# Editing a nanobody against a Clostridium MarR regulator

A methionine on one of the target's helices lies within reach of both CDR1 and CDR3, two of the starting nanobody's binding loops. Around it, the site offers aromatic rings, aliphatic side chains and a pair of lysines. The target is a MarR family transcriptional regulator from Clostridium.

Target sequence: MNLQEGPSSPNNELHQKQADEIIGVFRNIRKELSCKFEKIAKDCGFTAPQLNVIFHLYMMPSITLNELSDQIGLTKSTVSGIVDRLAKQGVVTREIPKENRRIVRLSISAEFRKNNDICKMKKEFISNLILNSIKNTDPEEVEKIIYGLKQFSILLNNN

Starting nanobody: QVQLQESGGGLVQPGGSLRLSCAASGGTIALDNVSWVRQAPGEGREWVSSIWGPNVNEFYADSVKGRFTIARDNVKNTLYLLMDSLKSDDTAVYYCAKSDEDLFDPGDPHWGQGTQVTVSS

Co-folded model of the target and the binder:
Amino acid sequence: MNLQEGPSSPNNELHQKQADEIIGVFRNIRKELSCKFEKIAKDCGFTAPQLNVIFHLYMMPSITLNELSDQIGLTKSTVSGIVDRLAKQGVVTREIPKENRRIVRLSISAEFRKNNDICKMKKEFISNLILNSIKNTDPEEVEKIIYGLKQFSILLNNN
Amino acid sequence: QVQLQESGGGLVQPGGSLRLSCAASGGTIALDNVSWVRQAPGEGREWVSSIWGPNVNEFYADSVKGRFTIARDNVKNTLYLLMDSLKSDDTAVYYCAKSDEDLFDPGDPHWGQGTQVTVSS
């Protein structure tokens, strides 16, 4: 296969370096957020993967295991293990529709939803994390961060 | 605070089409996780389709893949569900839902009032 090198892109090397830097920045952000998310999960009595499943099921009642696996981007066996543990803890219920007994649907149990406001706790924690991170930062610098994130989002959507 | 209002439901024959709309007010849906969920008479709620975050990552329940299309119009602040090849099993009240902004996970959803879709011969 012949790859055409552009005759006039003085920025190819620069753009590759910039892409690598952007990837590195996102990797570091994901790592920091994952560490803080794990702390939230531990405080709620769950592992981070368990909490992730819980939050997905709040938005997607009566989803199947295959559909949930697709949403989370984990293997079916991994998600099945997480779901099994949450079911044993009384967090997740399994339903078999009368019309189709071959399908098992997953939902947050009514008892867990009534007794826990874990989504509100997470939302408030994440919001406070961001607020506290920028609280002592010059507003002009915060606007640069916002601008950069918005512009990158636009670039990704334009192909 | 955010208010969601579904519309576009109605009576349609099998094989027909409908477009549902969910207008949002009091907040934007551009950065949110948004879903369509349905509830047939005597049944629990059943997930239908979602868009995750600001990107166009569309997900569909197996029962509607290839027949339904989800779309978000950020200018009109409206979520759509284009439903083709409708079947009697699609009869339900359809709700739109959104979670507030979340950097990496959905939050507790806000729900609309629902719009009735009836598919009968």
């Amino acid at each position: 296969m012949n790859l055409q090198e552009g005759p006039s892109s003085p920025n190819n090397e620069l753009h590759q370096k910039q892409a690598d830097e952007i990837i590195g920045v996102f990797r570091n952000i994901r790592k920091e957020l994952s560490c803080k998310f794990e702390k939230i999960a531990k405080d709620c009595g769950f592992t981070a993967p368990q909490l992730n499943v819980i939050f997905h099921l709040y938005m997607m009642p009566s989803i199947t295991l295959n559909e949930l696996s697709d949403q989370i981007g984990l293997t079916k066996s991994t998600v099945s293990g997480i779901v099994d543990r949450l079911a044993k803890q009384g967090v997740v219920t399994r339903e078999i529709p009368k019309e189709n007994r071959r399908i098992v649907r997953l939902s947050i149990s009514a008892e867990f939803r009534k007794n826990n406001d874990i989504c509100k706790m997470k939302k408030e924690f994440i919001s406070n994390l961001i607020l506290n991170s920028i609280k002592n930062t010059d507003p002009e610098e915060v606007e640069k961060i916002i601008y950069g994130l918005k512009q990158f989002s636009i670039l990704l959507n334009n192909n | 605070q955010v208010q969601l209002q579904e519309s576009g439901g109605g009576l349609v024959q099998p094989g027909g089409s409908l477009r549902l709309s969910c207008a949002a007010s009091g907040g934007t849906i551009a950065l949110d996780n948004v879903s369509w969920v349905r509830q047939a008479p005597g049944e629990g709620r059943e997930w239908v389709s979602s868009i995750w975050g600001p990107n166009v990552n569309e997900f569909y329940a197996d029962s509607v893949k290839g027949r339904f299309t989800i779309a978000r119009d950020n200018v009109k602040n409206t979520l759509y569900l284009l439903m083709d090849s409708l079947k009697s099993d699609d009869t339900a009240v359809y709700y739109c839902a959104k979670s507030d902004e979340d950097l990496f996970d959905p939050g507790d959803p806000h729900w609309g009032q629902g719009t009735q879709v009836t598919v009968s011969s």

That methionine is the target's Met59. Numbering is sequential along each chain and follows no antibody scheme. All structures and binding outcomes here are computed predictions, not measurements. Each candidate carries edits to the parent, meaning the best nanobody so far.

1. What does Val34Met/Phe104Leu do? Val34 in CDR1 grazes the target's Met59, while Phe104 in CDR3 rests against its Leu33, Lys122 and Ile126. Predicted binding is reduced. No reliable pose emerges, so there are no new contacts to show whether the longer side chain at 34 or the missing ring at 104 matters.

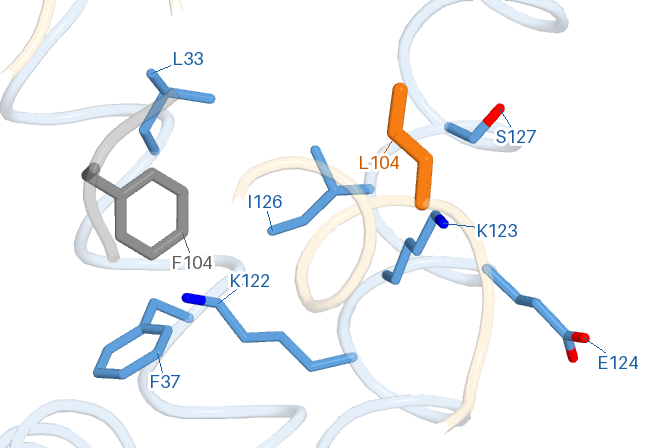
Phe104Leu laid onto the parent's pose, with the old side chain gray, the new one orange and target residues, including Leu33, Phe37 and Ile126, blue. Throughout, dashed lines are the polar contacts of just the one model drawn; only those that persist from model to model count as bonds in the text.

2. How does Asn33Asp/Phe104Leu fare? The same CDR3 edit now comes with a change to Asn33 in CDR1, which only brushes the target's Met59. The calculation disfavors the pair and cannot place it with confidence. A new charge beside a nonpolar methionine may be costly, though its effect cannot be separated from the leucine's.

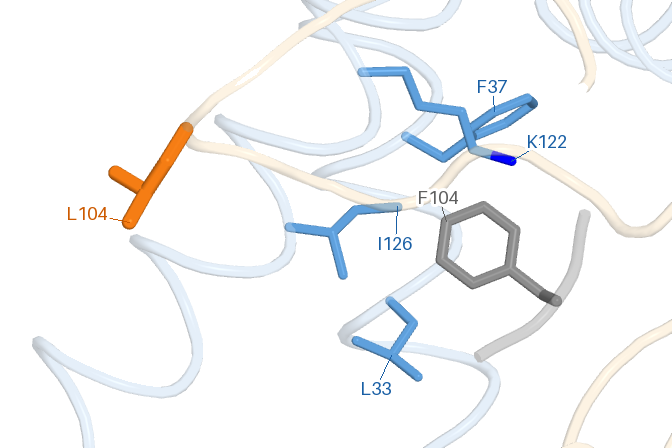
Phe104Leu on the parent's pose, with target Leu33, Phe37, Lys122 and Ile126.

3. What happens with two methionines, Val34Met/Ser99Met? Ser99 in CDR3 lies against the target's Met59, which Val34 just reaches. These edits are expected to hurt. Methionines often nestle well against each other, but this complex is too uncertain to reveal why the candidate loses.

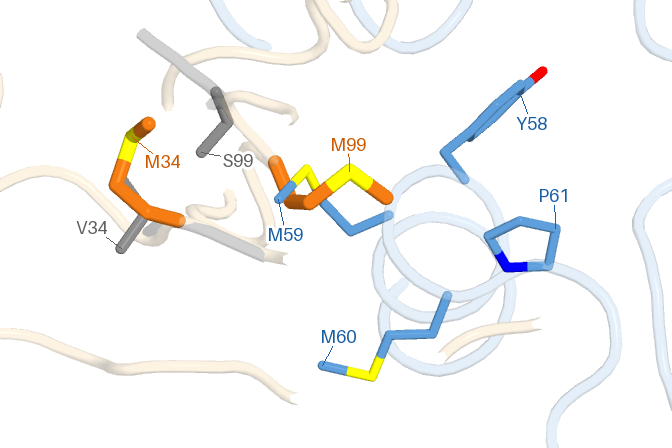
Val34Met/Ser99Met on the parent's pose, beside target Tyr58, Met59, Met60 and Pro61.

4. What comes of Asp100Glu/Pro106Glu in CDR3? Asp100 forms a salt bridge with the target's Lys123, and Pro106 leans on its Phe55 and Met59. Predicted binding falls, with no dependable pose. One possible reason is that glutamate at 106 puts a charge against a nonpolar surface while removing proline's restraint on the loop.

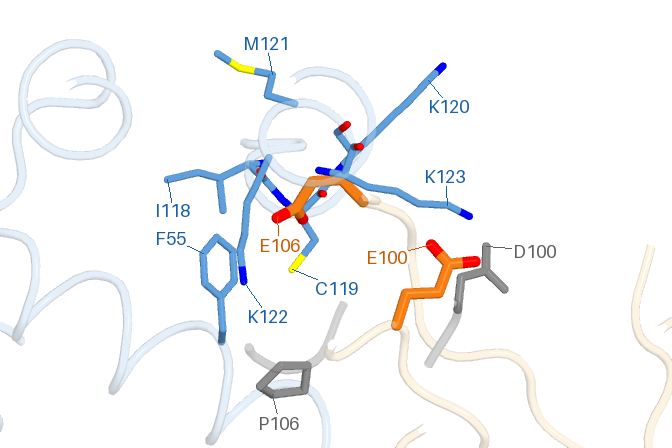
Asp100Glu/Pro106Glu on the parent's pose, near target Phe55, Cys119, Lys122 and Lys123.

5. How do the edits combine in Ser99Met/Phe104Leu? The serine touches the target's Met59, and the phenylalanine its Leu33, Lys122 and Ile126. The combination is disfavored by the calculation. It shifts bulk from one part of CDR3 to another, but no trustworthy contacts are available to explain the result.

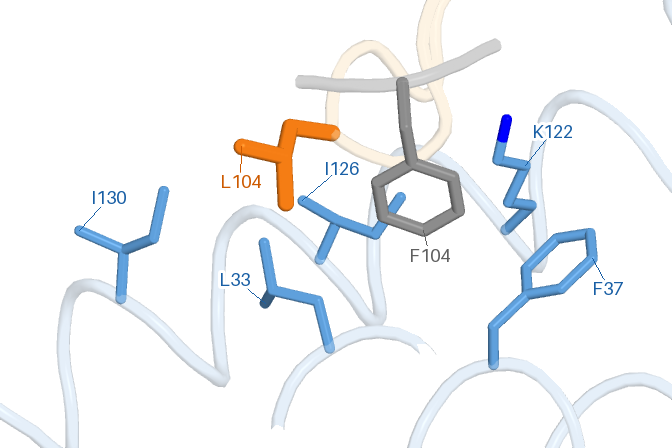
Phe104Leu on the parent's pose, among target Leu33, Phe37, Lys122, Ile126 and Ile130.

6. What about Asp102Glu/Leu103Glu? In CDR3, Asp102 pairs with the charge of the target's Lys122, and Leu103 meets its Leu33. Predicted binding is reduced, and the placement is uncertain. Although the nearby lysines might welcome an acid, trading a leucine-to-leucine contact for a carboxylate plausibly costs more than it returns.

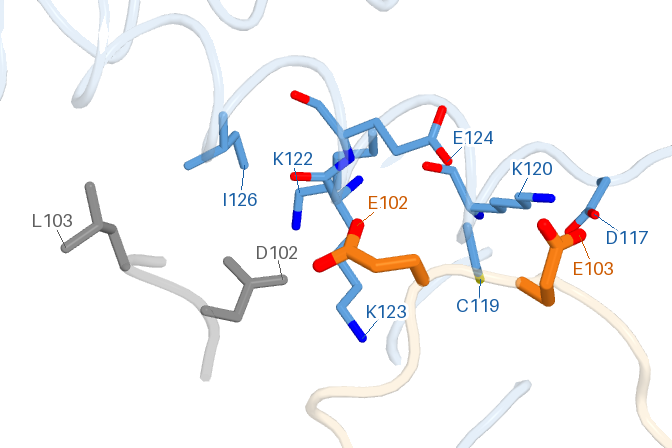
Asp102Glu/Leu103Glu on the parent's pose, near target Lys122, Lys123 and Ile126.

7. What is the effect of two tyrosines, Ser35Tyr/Ser99Tyr? Ser35 in CDR1 skims the target's Met59, while Ser99 contacts it more fully. The calculation disfavors this candidate and settles on no clear pose. Two large rings in place of small serines may crowd the space around the methionine.

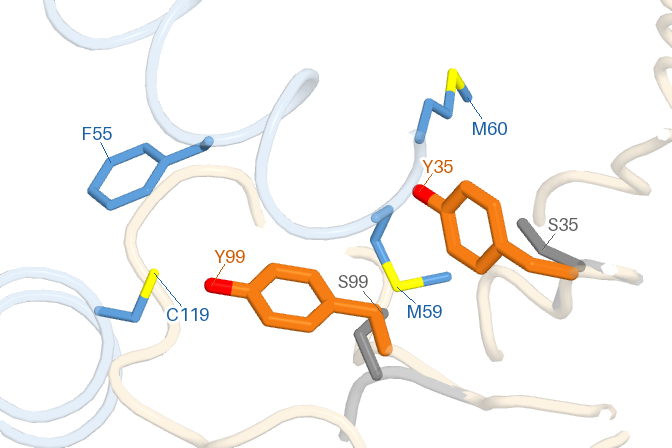
Ser35Tyr/Ser99Tyr on the parent's pose, with target Phe55, Met59, Met60 and Cys119.

8. Where does Ser35Phe/Asp105Glu lead? Ser35 is at the edge of the target's Met59, and Asp105 in CDR3 touches its Phe55 and forms a salt bridge with its Lys122. The pair is expected to hurt. The new contacts are unreliable, but a second loss with a ring at 35 is consistent with limited room there.

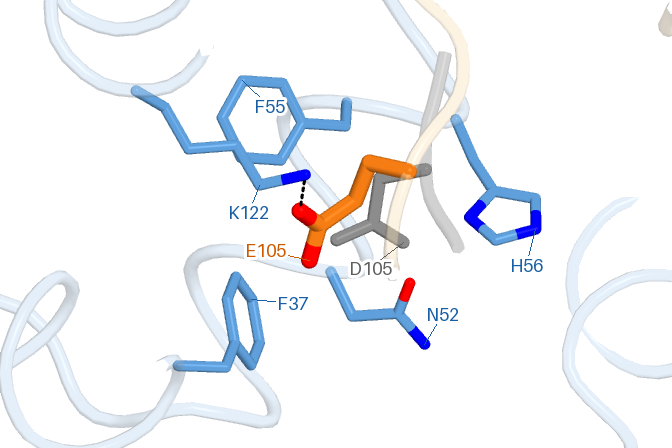
Asp105Glu with target Phe37, Asn52, Phe55, His56 and Lys122.

9. How does Asn33Phe/Pro109His compare? Asn33 makes glancing contact with the target's Met59, and Pro109 in CDR3 sits against its Tyr58 and Met59. Predicted binding drops, so the starting design remains the parent. Losing the proline could loosen the loop, though without a credible pose that is conjecture.

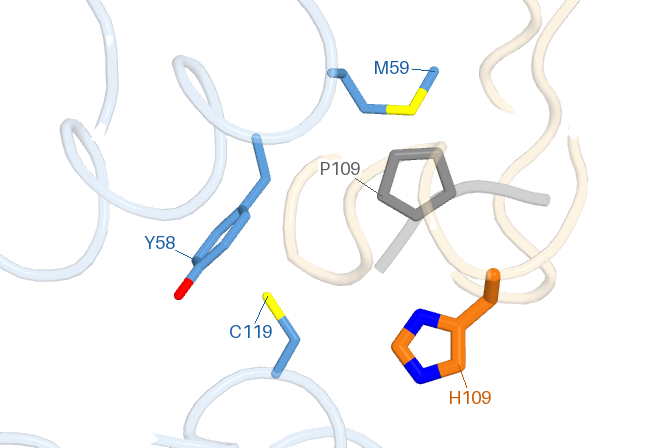
Pro109His on the parent's pose, beside target Tyr58, Met59 and Cys119.

10. What follows from Phe104Leu/Asp105Gly? Phe104 contacts the target's Leu33, Lys122 and Ile126, while Asp105 touches its Phe55 and pairs with Lys122. Predicted binding is greatly improved, and this candidate becomes the parent. Leu104 fits against the target's Phe37, Lys122, Phe125 and Ile126. The salt bridge from 105 is gone, but the nanobody's Gly105 and Pro106 now make backbone hydrogen bonds to Lys122. Its Asp102 also gains contact with target Ile126, and its Trp47 with target Gln71. Glycine allows backbone angles that other residues resist, which may let the loop settle around the lysine. Since Phe104Leu lost with three other partners, the gain seems to depend on the glycine or on the pairing.

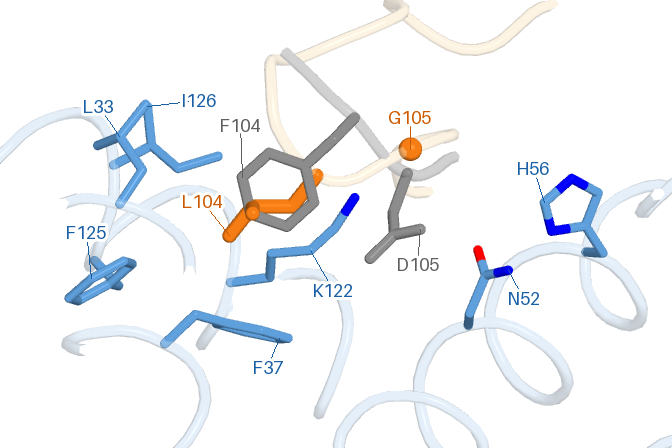
Phe104Leu/Asp105Gly among target Leu33, Phe37, Lys122, Phe125 and Ile126.

11. What does Val34Leu/Pro106Val do to this parent? Val34 lightly touches the target's Met59, and Pro106 meets its Phe55 and makes a backbone hydrogen bond to its Lys122. The calculation strongly disfavors the edits. Val106 keeps both interactions and Leu34 has no consistent target contact, so the contacts hardly explain the loss. Proline's rigidity or valine's fit within the nanobody may matter.

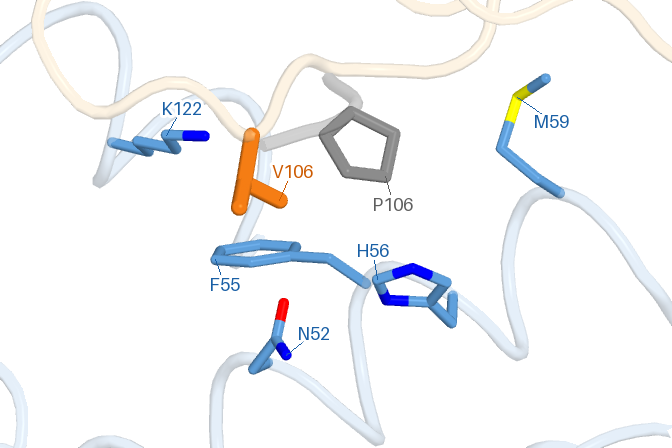
Pro106Val with target Asn52, Phe55, His56, Met59 and Lys122.

12. How does Ala30Arg/Ser99Met turn out? Ala30 in CDR1 has no regular contact with the target, whereas Ser99 touches its Met59. The pair is expected to help and is carried forward in the new parent. Arg30 finds no steady partner, but Met99 spans the target's Phe55 and Met59. The nanobody's Ser35 gains a hydrogen bond to the backbone of target Met59, Leu103 reaches target Ile130, and Leu104 adds a backbone hydrogen bond to target Lys122. Meanwhile, its Pro106 leaves target Phe55, and its Asp108 parts from target Cys119 and the like-charged Asp117. Methionine may fill a nonpolar gap, but it lost in candidates 3 and 5, so any benefit probably depends on the altered loop or the accompanying edit.

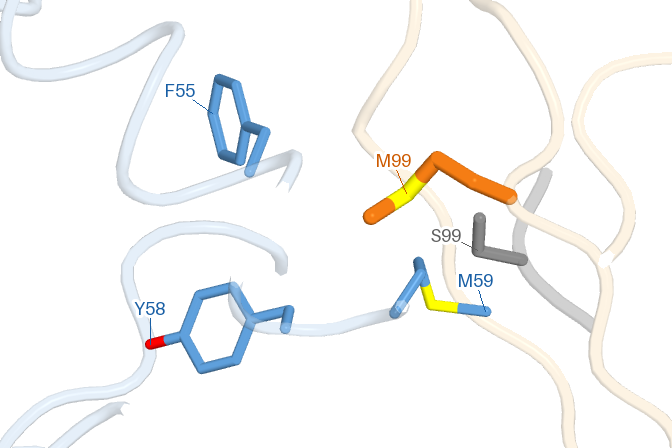
Ser99Met beside target Phe55, Tyr58 and Met59.

13. What results from Asp102Ala/Pro106Glu? Asp102 forms a salt bridge with the target's Lys122 and touches its Ile126, while Pro106 has a backbone hydrogen bond to the same lysine. Predicted binding is sharply reduced, and no convincing pose remains. Alanine cannot keep the salt bridge and glutamate lacks proline's stiffness, so either could unsettle the loop.

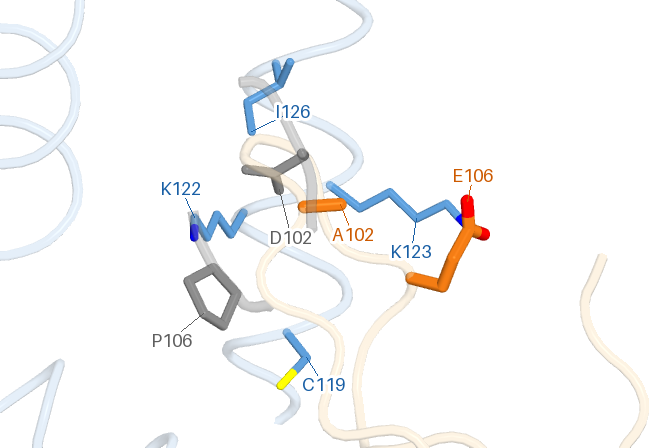
Asp102Ala/Pro106Glu on the parent's pose, with target Cys119, Lys122, Lys123 and Ile126.

14. What about Trp52Tyr/Leu104Arg? Trp52 in CDR2 hydrogen bonds to the target's His56 and lies against that residue, Met59 and Met60. Leu104 sits among the target's Leu33, Phe37 and Ile126, with a backbone hydrogen bond to Lys122. These edits are expected to hurt considerably, and the pose is unresolved. Arginine likely suits that oily patch poorly, and tyrosine offers less surface than tryptophan.

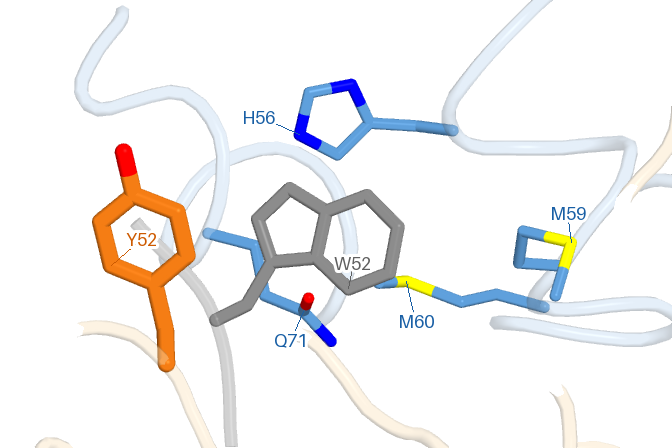
Trp52Tyr on the parent's pose, near target His56, Met59, Met60 and Gln71.

15. How do branched side chains fare in Met99Ile/Pro109Val? Met99 contacts the target's Phe55 and Met59, and Pro109 now rests on its Cys119. The candidate is heavily disfavored by the calculation. Ile99 retains only Met59, and Val109 merely grazes target Tyr58 and Met59. The nanobody's Pro106 regains target Phe55, but its Ser35 loses the hydrogen bond to Met59. Isoleucine is shorter and branches near the backbone, so it may lack the reach that methionine provides.

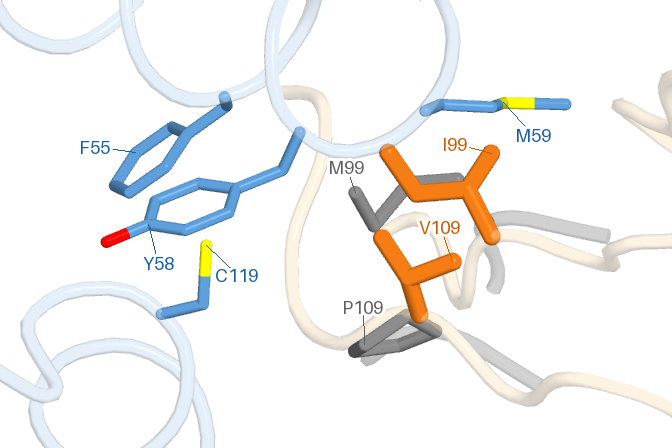
Met99Ile/Pro109Val with target Phe55, Tyr58, Met59 and Cys119.

16. What happens with Leu104Asp/Pro106Leu? Both original residues make backbone hydrogen bonds to the target's Lys122, and Leu104 also touches its Leu33, Phe37 and Ile126. Predicted binding falls steeply, with no reliable placement. Burying aspartate among nonpolar side chains is probably costly, and removing the proline may add to the damage.

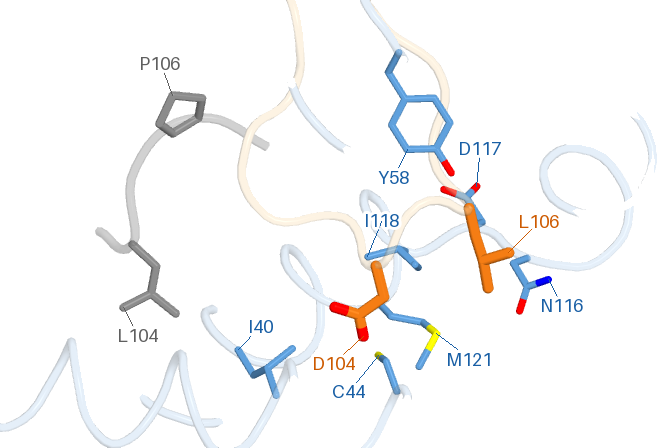
Leu104Asp/Pro106Leu on the parent's pose, with target Ile40, Tyr58, Ile118 and Met121.

The best design overall is candidate 12, which carries Ala30Arg/Ser99Met/Phe104Leu/Asp105Gly. Its predicted binding is much improved over the start, although the modelled interface is only moderately confident.

Final nanobody: QVQLQESGGGLVQPGGSLRLSCAASGGTIRLDNVSWVRQAPGEGREWVSSIWGPNVNEFYADSVKGRFTIARDNVKNTLYLLMDSLKSDDTAVYYCAKMDEDLLGPGDPHWGQGTQVTVSS

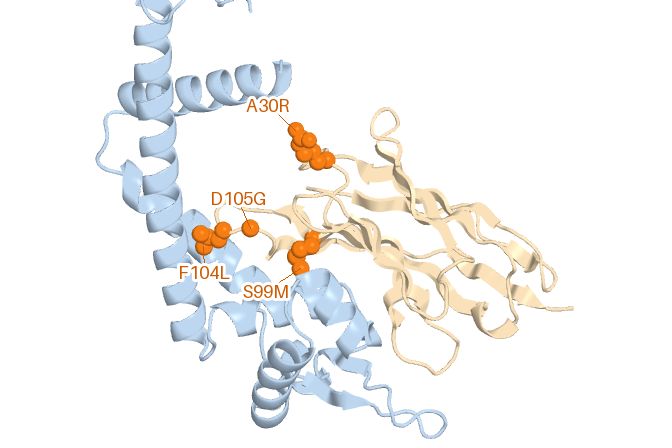
The whole final complex, with the target pale blue, the nanobody pale orange and the side chains that differ from the start as orange spheres.

What does this target want from a binder? Every edit came paired with another, so preferences at single positions are inferences. The predictions favor nonpolar CDR3 side chains, with leucines at 103 and 104 covering the target's Leu33, Phe37, Ile126 and Ile130. They favor glycine at 105 and proline at 106, in a loop that holds target Lys122 through backbone hydrogen bonds and a salt bridge from Asp102. With that loop in place, they favor a long, flexible methionine at 99 against target Phe55 and Met59.

The favored design also keeps a small hydrogen-bonding serine at 35, tryptophan at 52 and proline at 109. Its framework contributes too, chiefly through Trp47 lying across target Met60, Pro61 and Ile63, though no candidate tests that position. The predictions argue against charges at 103, 104 or 106, bulky rings at 35, larger residues at 34, and replacing the proline at either 106 or 109.